# Substitutions in a nanobody against a bacterial cyclic nucleotide-binding domain-containing protein

Target sequence: MSELARIETVVFLQSVDVFSYCKAEEVLRIAAIAQERSVAAGEKIYSANEPAEAMFCVVRGSVKVEPGNGETKIVGPLATFGGVDILRSRLRTTSATAETDTLLLAIESDDLFDLLSNNIEIVKALFRHLIERFQHE

Starting nanobody, numbered sequentially along the chain: QVQLQESGGGLVQPGGSLRLSCAASGFTSPPSVARWYRQAPGEEREFVAFILLELGITNYADSVKGRFTISRDNGKNTLYLQMNSLKPEDTAVYFCVAKSRTDPPSWGQGTQVTVSS

Here is the predicted structure of the unmutated complex.
Amino acid sequence: MSELARIETVVFLQSVDVFSYCKAEEVLRIAAIAQERSVAAGEKIYSANEPAEAMFCVVRGSVKVEPGNGETKIVGPLATFGGVDILRSRLRTTSATAETDTLLLAIESDDLFDLLSNNIEIVKALFRHLIERFQHE
Amino acid sequence: QVQLQESGGGLVQPGGSLRLSCAASGFTSPPSVARWYRQAPGEEREFVAFILLELGITNYADSVKGRFTISRDNGKNTLYLQMNSLKPEDTAVYFCVAKSRTDPPSWGQGTQVTVSS
Repeated sequence: MSELARIETVVFLQSVDVFSYCKAEEVLRIAAIAQERSVAAGEKIYSANEPAEAMFCVVRGSVKVEPGNGETKIVGPLATFGGVDILRSRLRTTSATAETDTLLLAIESDDLFDLLSNNIEIVKALFRHLIERFQHE
Repeated sequence: QVQLQESGGGLVQPGGSLRLSCAASGFTSPPSVARWYRQAPGEEREFVAFILLELGITNYADSVKGRFTISRDNGKNTLYLQMNSLKPEDTAVYFCVAKSRTDPPSWGQGTQVTVSS
């Protein structure tokens, strides 16, 4: 059974930075395509060079993201990972492993793109987030 | 166990119409996303239509836009594909795919649509 009610999912996603410029109704649409995924400590979420088919939001727990030749990043609640790959290269550039028992929301790339094709306001909101992130880096 | 069963395929003349159905059972949460795909002999599987079931948001391949309509019944147990103005190039096996918040995508076995004079 689902560990999150629909309203909890919407409230959670409203607090996720990549969606911070989305309106509530746009977040509702994103919540409607999200899938829950429970991952045990030590379980691999994806490996480098695999097809990138989803982005993930951490609801609880932590995820270790390894670029293979750079610094390891630990991703915790409200953070996302794997999103750059589905937009840029379609192949994973990192590996991701759960450090603790972790609950994720998975947003599959095909679902996201089908949603975006009829929702320009979400596209605009994602672009605003990317511009903001670029200017602060 | 999630099970999807397509029906409604058949032989139809160009310009005709068919309505495909996809009956779903065994989901642990209500289905959230559904799609129709099609595959002609010797070709790769091709996207046809998408629906976000809860909100009724749809998307279509350019080749079928304006002719095909994806929909669902009031009980959300059956997905439909209404196919109008059929052309010979629409000949294919049509598959439904559905998933939920907690169930991974499942595929039906397909139903044949043949459009010929």

Every structure and binding effect described here is a computational prediction, not a measurement.

## Design 1: leucine 52 to isoleucine, glutamate 54 to aspartate

Engineered into the starting nanobody, these CDR2 substitutions greatly tightened predicted binding, making this design the running best. Ile52 still packed against target Ile33 but left Ala32, which binder Leu55 now touched. The shorter Asp54 kept the salt bridge to target Arg6, while binder Val33 lost contact with target Asp111. Such small shifts did not explain so large a gain.

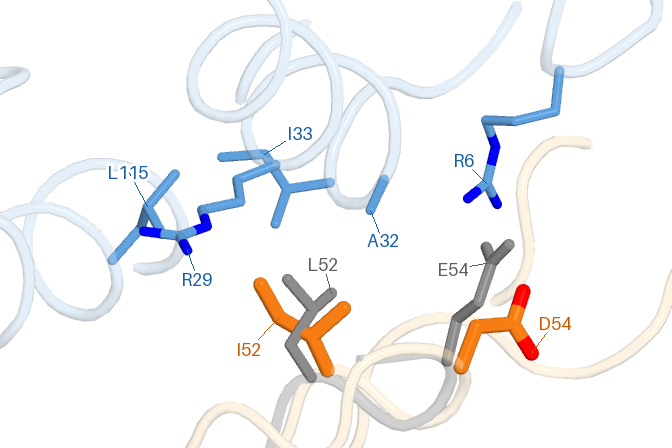
Ile52 and Asp54 near target Arg6, Ala32 and Ile33, with old side chains gray, new ones orange and target residues blue. Each close-up shows one of several predicted models, with close polar atoms joined by dashes; the description keeps to bonds found in a majority of the models.

## Design 2: lysine 99 to tyrosine, arginine 101 to phenylalanine

With both CDR3 residues made aromatic, the binder was predicted to bind much less strongly than the running best. Lys99 had formed salt bridges with target Glu108 and Asp111, and Arg101 with Glu36. The variant could not be placed reliably, possibly because neutral rings could not pair with these acids.

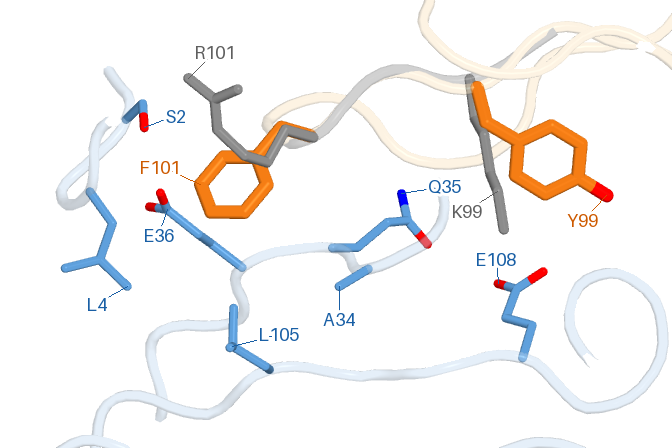
Tyr99 and Phe101, laid onto the earlier pose, near target Gln35, Glu36 and Glu108.

## Design 3: asparagine 59 to phenylalanine, proline 104 to glutamate

Against the running best, this variant's predicted binding was judged far worse. Asn59 in CDR2 had hydrogen-bonded to target Asp114 and Asn118, which a phenyl ring cannot do. Pro104 in CDR3 had only grazed target Gln35. No dependable complex emerged to show which substitution mattered.

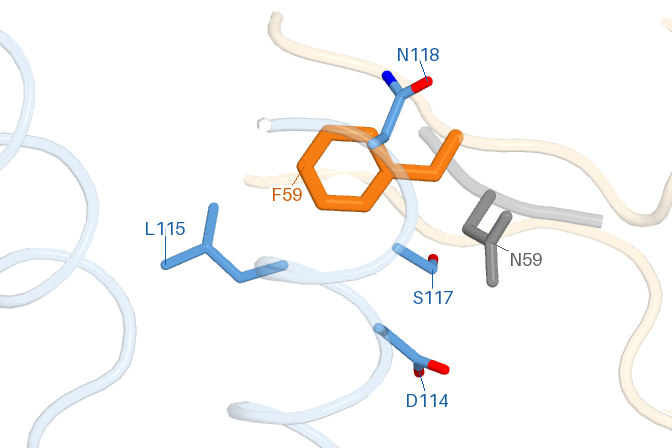
Phe59 with target Asp114, Ser117 and Asn118.

## Design 4: threonine 58 to methionine, lysine 99 to threonine

Predicted binding of this double mutant was sharply diminished, and its position on the target was uncertain. Thr58 in CDR2 had bonded to target Asn118 through its backbone, which methionine could in principle also do. Suspicion therefore fell more on Thr99, short and uncharged where lysine had reached target Glu108 and Asp111.

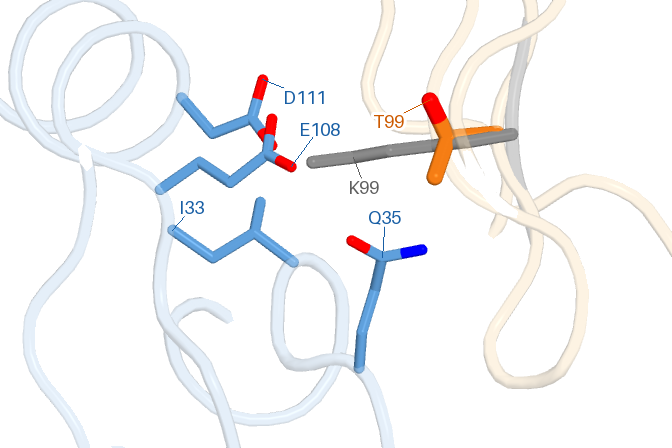
Thr99, laid onto the earlier pose, near target Glu108 and Asp111.

## Design 5: isoleucine 52 to phenylalanine, isoleucine 57 to threonine

Once the binder acquired these CDR2 substitutions, the complex was expected to be much less stable. Ile52 had rested against target Ile33, and Ile57 against Arg29 and Leu115. The ring may have crowded the first site, or threonine covered too little of the second, but no trustworthy model was available to check.

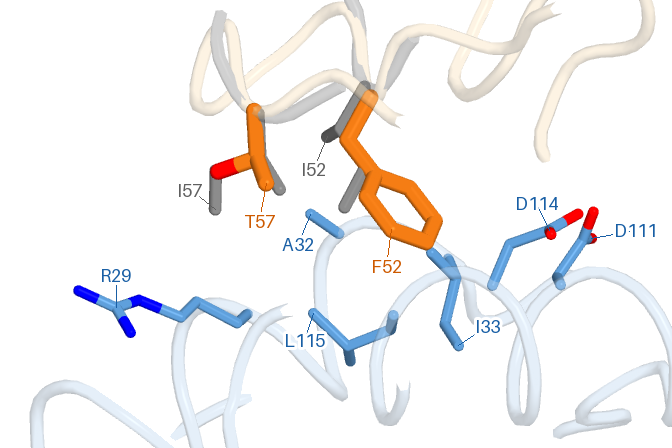
Phe52 and Thr57, laid onto the earlier pose, near target Arg29, Ile33 and Leu115.

## Design 6: lysine 99 to threonine, arginine 101 to lysine

Introduced into the running best, this pair greatly loosened predicted binding and left the binding mode unresolved. Lys101 kept a positive charge, though without the guanidinium group suited to arginine's network with target Ser2, Leu4 and Glu36. Thr99 again removed the charge facing target Glu108 and Asp111, a loss shared with design 4.

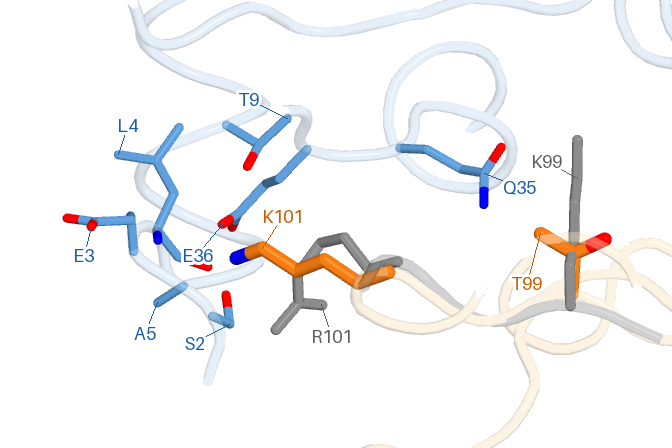
Thr99 and Lys101, laid onto the earlier pose, with target Ser2, Leu4, Gln35 and Glu36.

## Design 7: serine 32 to asparagine, asparagine 59 to isoleucine

Edited this way, the binder was predicted to hold the target far less strongly. In CDR1, Asn32 turned a glancing contact into hydrogen bonds with the backbone of target Ala32 and Ala34. Ile59, however, merely packed against target Asp114 and Asn118, where asparagine had hydrogen-bonded. Binder Thr58 also lost its bond to Asn118. These polar losses plausibly outweighed the gain.

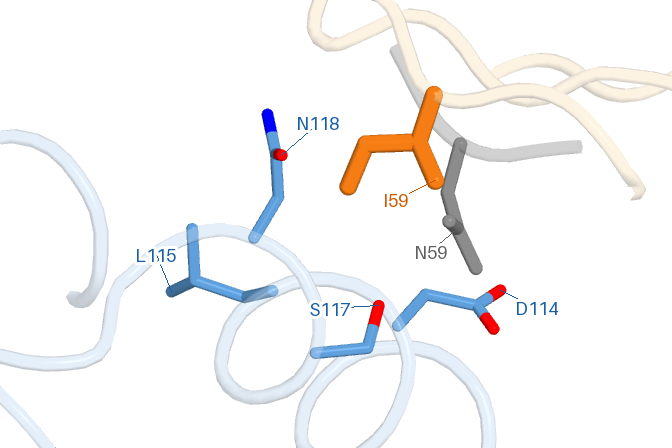
Ile59 beside target Asp114, Ser117 and Asn118.

## Design 8: lysine 99 to glutamine, aspartate 103 to tyrosine

This variant's computed binding was judged much worse than that of the running best, and no convincing placement was found. Glutamine can hydrogen-bond but cannot replace lysine's salt bridges to target Glu108 and Asp111. Asp103 in CDR3 had held target Gln35 through its backbone, so the effect of tyrosine there was harder to infer.

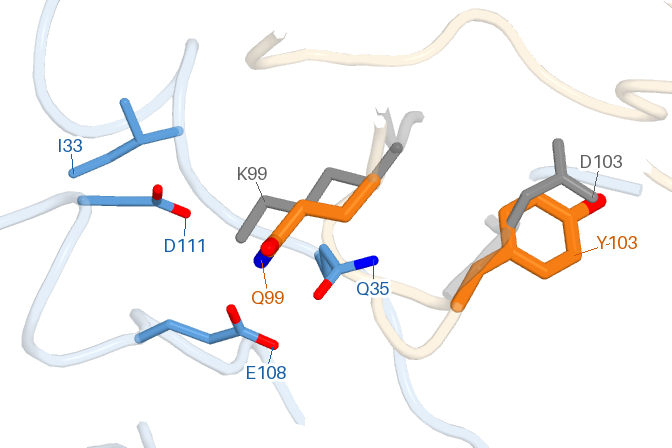
Gln99 and Tyr103, laid onto the earlier pose, near target Gln35, Glu108 and Asp111.

## Design 9: serine 29 to glutamate, proline 105 to lysine

In this mutant, predicted binding was enhanced, and it became the running best. Both original residues had only brushed the target. Glu29 in CDR1 now hydrogen-bonded to the backbone of target Ser2, and Lys105 in CDR3 formed a salt bridge with target Glu108. Longer, charged side chains apparently recruited partners at the rim of the interface.

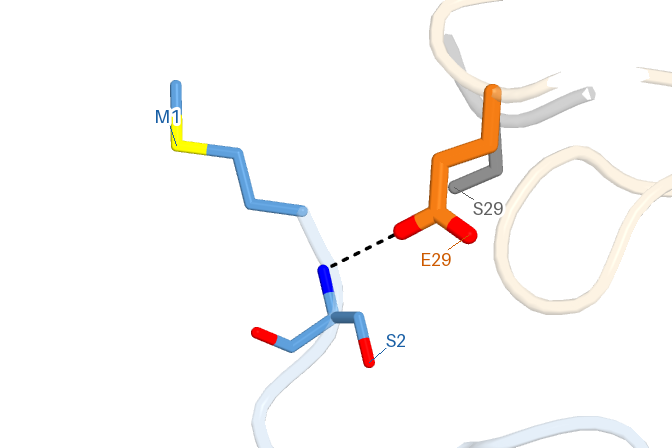
Glu29 beside target Met1 and Ser2.

## Design 10: phenylalanine 50 to asparagine, threonine 58 to glutamine

With these CDR2 substitutions, the complex was expected to be less stable. Phe50 had lain across target Asp111 and Asp114. The smaller Asn50 hydrogen-bonded to Asp114 but left Asp111, and binder Asn59 lost its own bond to Asp114. Gln58 no longer made the backbone bond to target Asn118. New packing elsewhere apparently did not compensate.

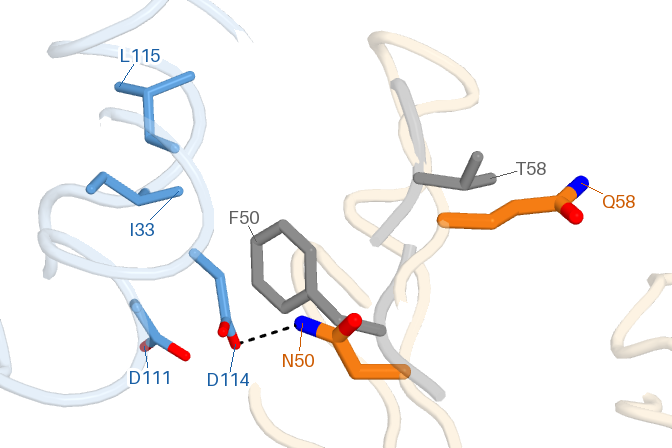
Asn50 and Gln58, shown with target Ile33, Asp111, Asp114 and Leu115.

## Design 11: arginine 35 to asparagine, aspartate 54 to tryptophan

Built into the running best, these substitutions severely weakened predicted binding. Arg35 in CDR1 had bonded to the backbone of target Asp110 and formed salt bridges with Asp111 and Asp114, while Asp54 had paired with target Arg6. Removing charge at both sites may explain why no reliable complex was obtained.

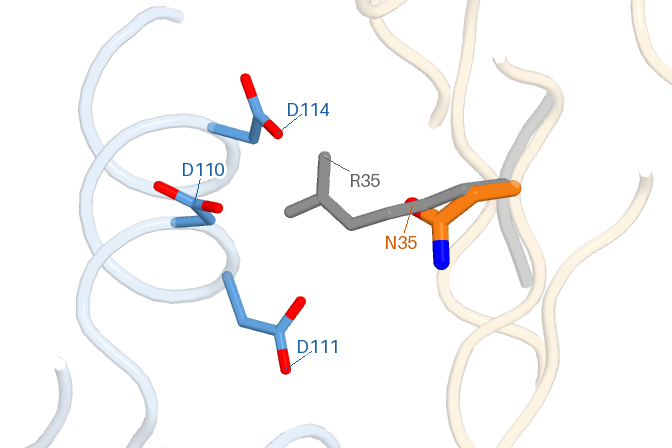
Asn35, laid onto the earlier pose, facing target Asp110, Asp111 and Asp114.

## Design 12: leucine 55 to phenylalanine, isoleucine 57 to glutamate, lysine 105 to arginine

Given these three substitutions, the binder was predicted to bind more strongly, and it became the running best. In CDR2, Phe55 added target Leu28 to leucine's contacts with Arg29 and Ala32. Glu57 exchanged packing on target Arg29 and Leu115 for a salt bridge to Arg29 and a hydrogen bond to Asn119.

Arg105 reached target Asp110 and Asp111 as well as Glu108, suggesting that its broad guanidinium group suited the acidic cluster. Binder Arg35 and framework Tyr37 also gained interactions with Asp110. No single substitution could be credited.

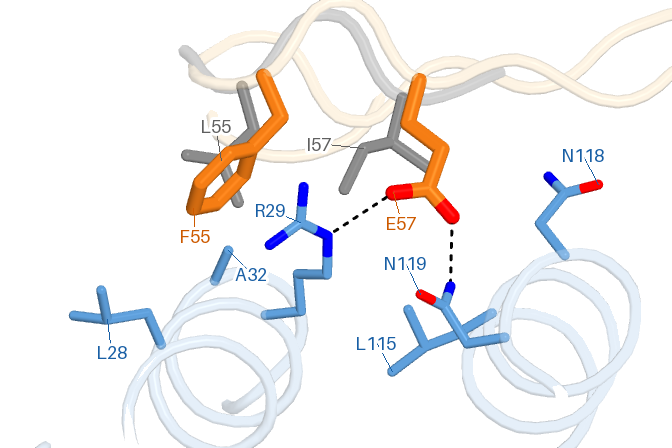
Phe55 and Glu57 near target Leu28, Arg29, Ala32 and Asn119.

## Design 13: glutamate 57 to isoleucine, arginine 101 to lysine, arginine 105 to proline

Set against the running best, this variant's predicted binding was judged worse. Ile57 went back to packing on target Arg29 and Leu115. Lys101 kept the backbone bonds to target Leu4 and Glu36 but lost the Glu36 salt bridge, and Pro105 gave up the acidic cluster. Each substitution removed charge pairing, a likely reason for the decline.

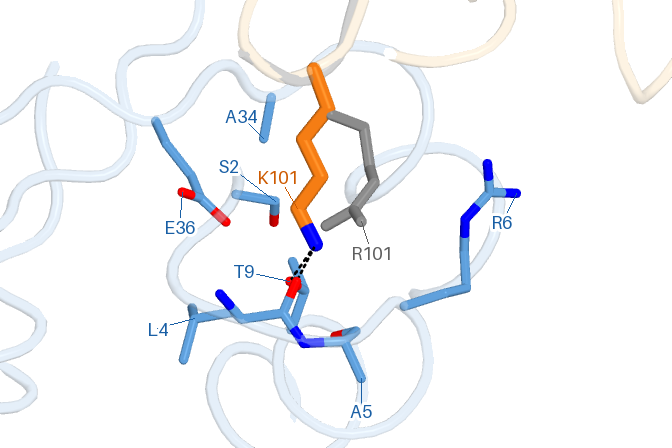
Lys101 among target Leu4, Arg6 and Glu36.

## Design 14: phenylalanine 55 to leucine, lysine 99 to serine

Here the mutant's modelled binding was greatly diminished. Leu55 touched the same target residues as phenylalanine. Ser99 hydrogen-bonded to target Gln35 but lost lysine's salt bridges to Glu108 and Asp111 and its bond to the Ile33 backbone. The contacts thus pointed toward position 99, though it was not changed alone.

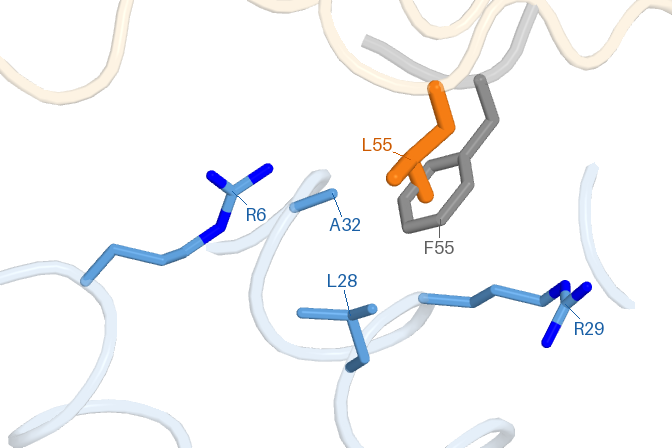
Leu55 against target Leu28, Arg29 and Ala32.

## Design 15: phenylalanine 50 to arginine, asparagine 59 to phenylalanine

When the binder took on this pair, the predicted complex was far less stable. Arg50 added salt bridges to target Asp110, Asp111 and Asp114, but binder Arg35 lost its packing and backbone bond to Asp110, so the arginines may have competed. Phe59 packed on target Asp114 and Asn118 without asparagine's hydrogen bonds to Asp114 and Ser117. Extra charge pairs did not guarantee a gain.

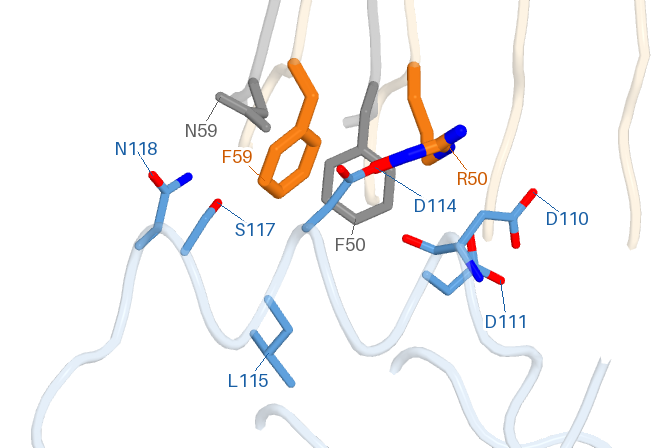
Arg50 and Phe59 near target Asp110, Asp111, Asp114 and Asn118.

## Design 16: phenylalanine 50 to asparagine, glutamate 57 to tyrosine

Placed in the running best, these substitutions loosened predicted binding. Asn50 again gained a hydrogen bond to target Asp114 and lost packing on Asp111. Tyr57 hydrogen-bonded to target Arg29 and Asn119 and packed widely, but could not keep the Arg29 salt bridge. Binder Tyr37 and Thr58 also lost hydrogen bonds. The added packing seemingly fell short of these losses.

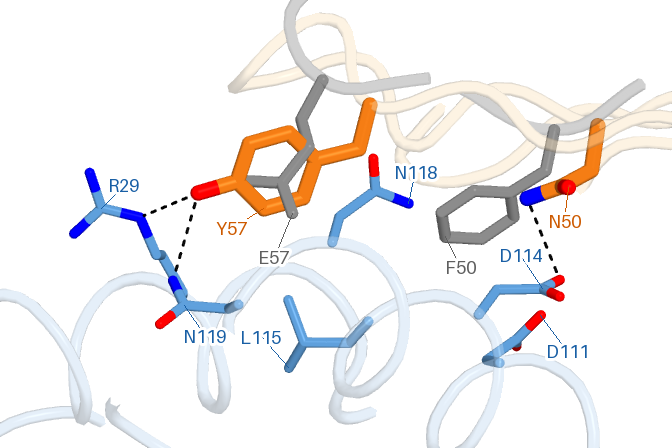
Asn50 and Tyr57 near target Arg29, Asp114, Leu115 and Asn119.

## Design 17: lysine 99 to tyrosine, threonine 102 to tryptophan

Carrying these CDR3 substitutions, the binder was expected to bind much less strongly. Tyr99 packed against and hydrogen-bonded to target Asp111 but made neither of lysine's salt bridges. Trp102 touched target Met1 and Glu36, whereas threonine had touched Ser2. Binder Asp54 also lost its salt bridge to target Arg6. Aromatic contact appeared a poor exchange for these ionic pairs.

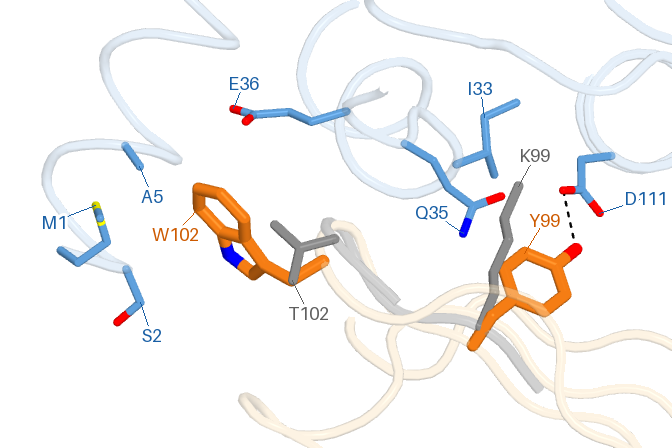
Tyr99 and Trp102 near target Met1, Glu36 and Asp111.

## Design 18: phenylalanine 55 to leucine, lysine 99 to glycine, arginine 101 to proline

Compared with the running best, this variant's predicted binding was judged far worse, with no credible bound arrangement. Leucine at 55 had been accommodated before. Gly99 removed the side chain that reached target Glu108 and Asp111. Pro101 lacked both a charge and a backbone NH, which probably disrupted arginine's pairing with target Glu36.

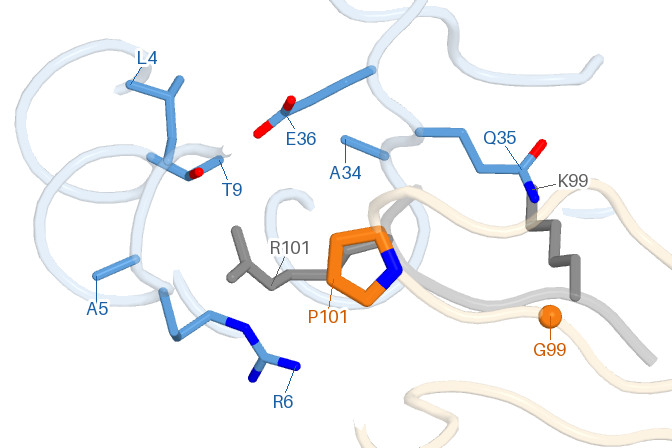
Gly99 and Pro101, laid onto the earlier pose, with target Leu4, Gln35 and Glu36.

## What the predictions favor against this target

Design 12 was the best overall, with a confidently modelled interface and far better predicted binding than the start. It carried Glu29, Ile52, Asp54, Phe55, Glu57 and Arg105, accumulated through designs 1, 9 and 12.

Final sequence: QVQLQESGGGLVQPGGSLRLSCAASGFTEPPSVARWYRQAPGEEREFVAFIILDFGETNYADSVKGRFTISRDNGKNTLYLQMNSLKPEDTAVYFCVAKSRTDPRSWGQGTQVTVSS

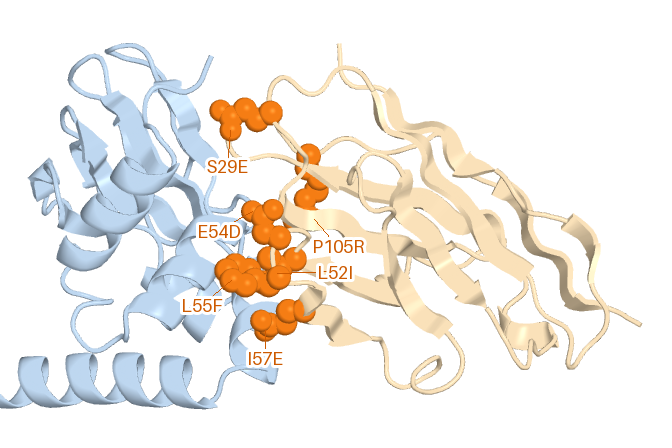
The final complex, with the target pale blue, the binder pale orange and side chains that differ from the start as orange spheres.

Substitutions always came in groups, so preferences at single positions remained inferences. The predictions favored long, positively charged side chains at binder positions 35, 99 and 105, facing the target's acidic Glu108, Asp110, Asp111 and Asp114. They also favored Arg101 against target Glu36, and acids at 54 and 57 opposite target Arg6 and Arg29.

The preferred packing came from binder Phe50 over target Asp111 and Asp114, Ile52 on Ile33, and Phe55 against Leu28, Arg29 and Ala32. Binder position 59 suited a small polar amide bonding to target Asp114 and Ser117. Backbone bonds from binder Thr58 to target Asn118, and from Ser100 and Asp103 to target Gln35, completed the fit.

Above all, the predictions argued against neutral residues at 99 and hydrophobic ones at 59, since every design containing either fared far worse. Designs that replaced binder Arg35, Phe50 or Arg101 also lost ground, even when the replacement made new contacts.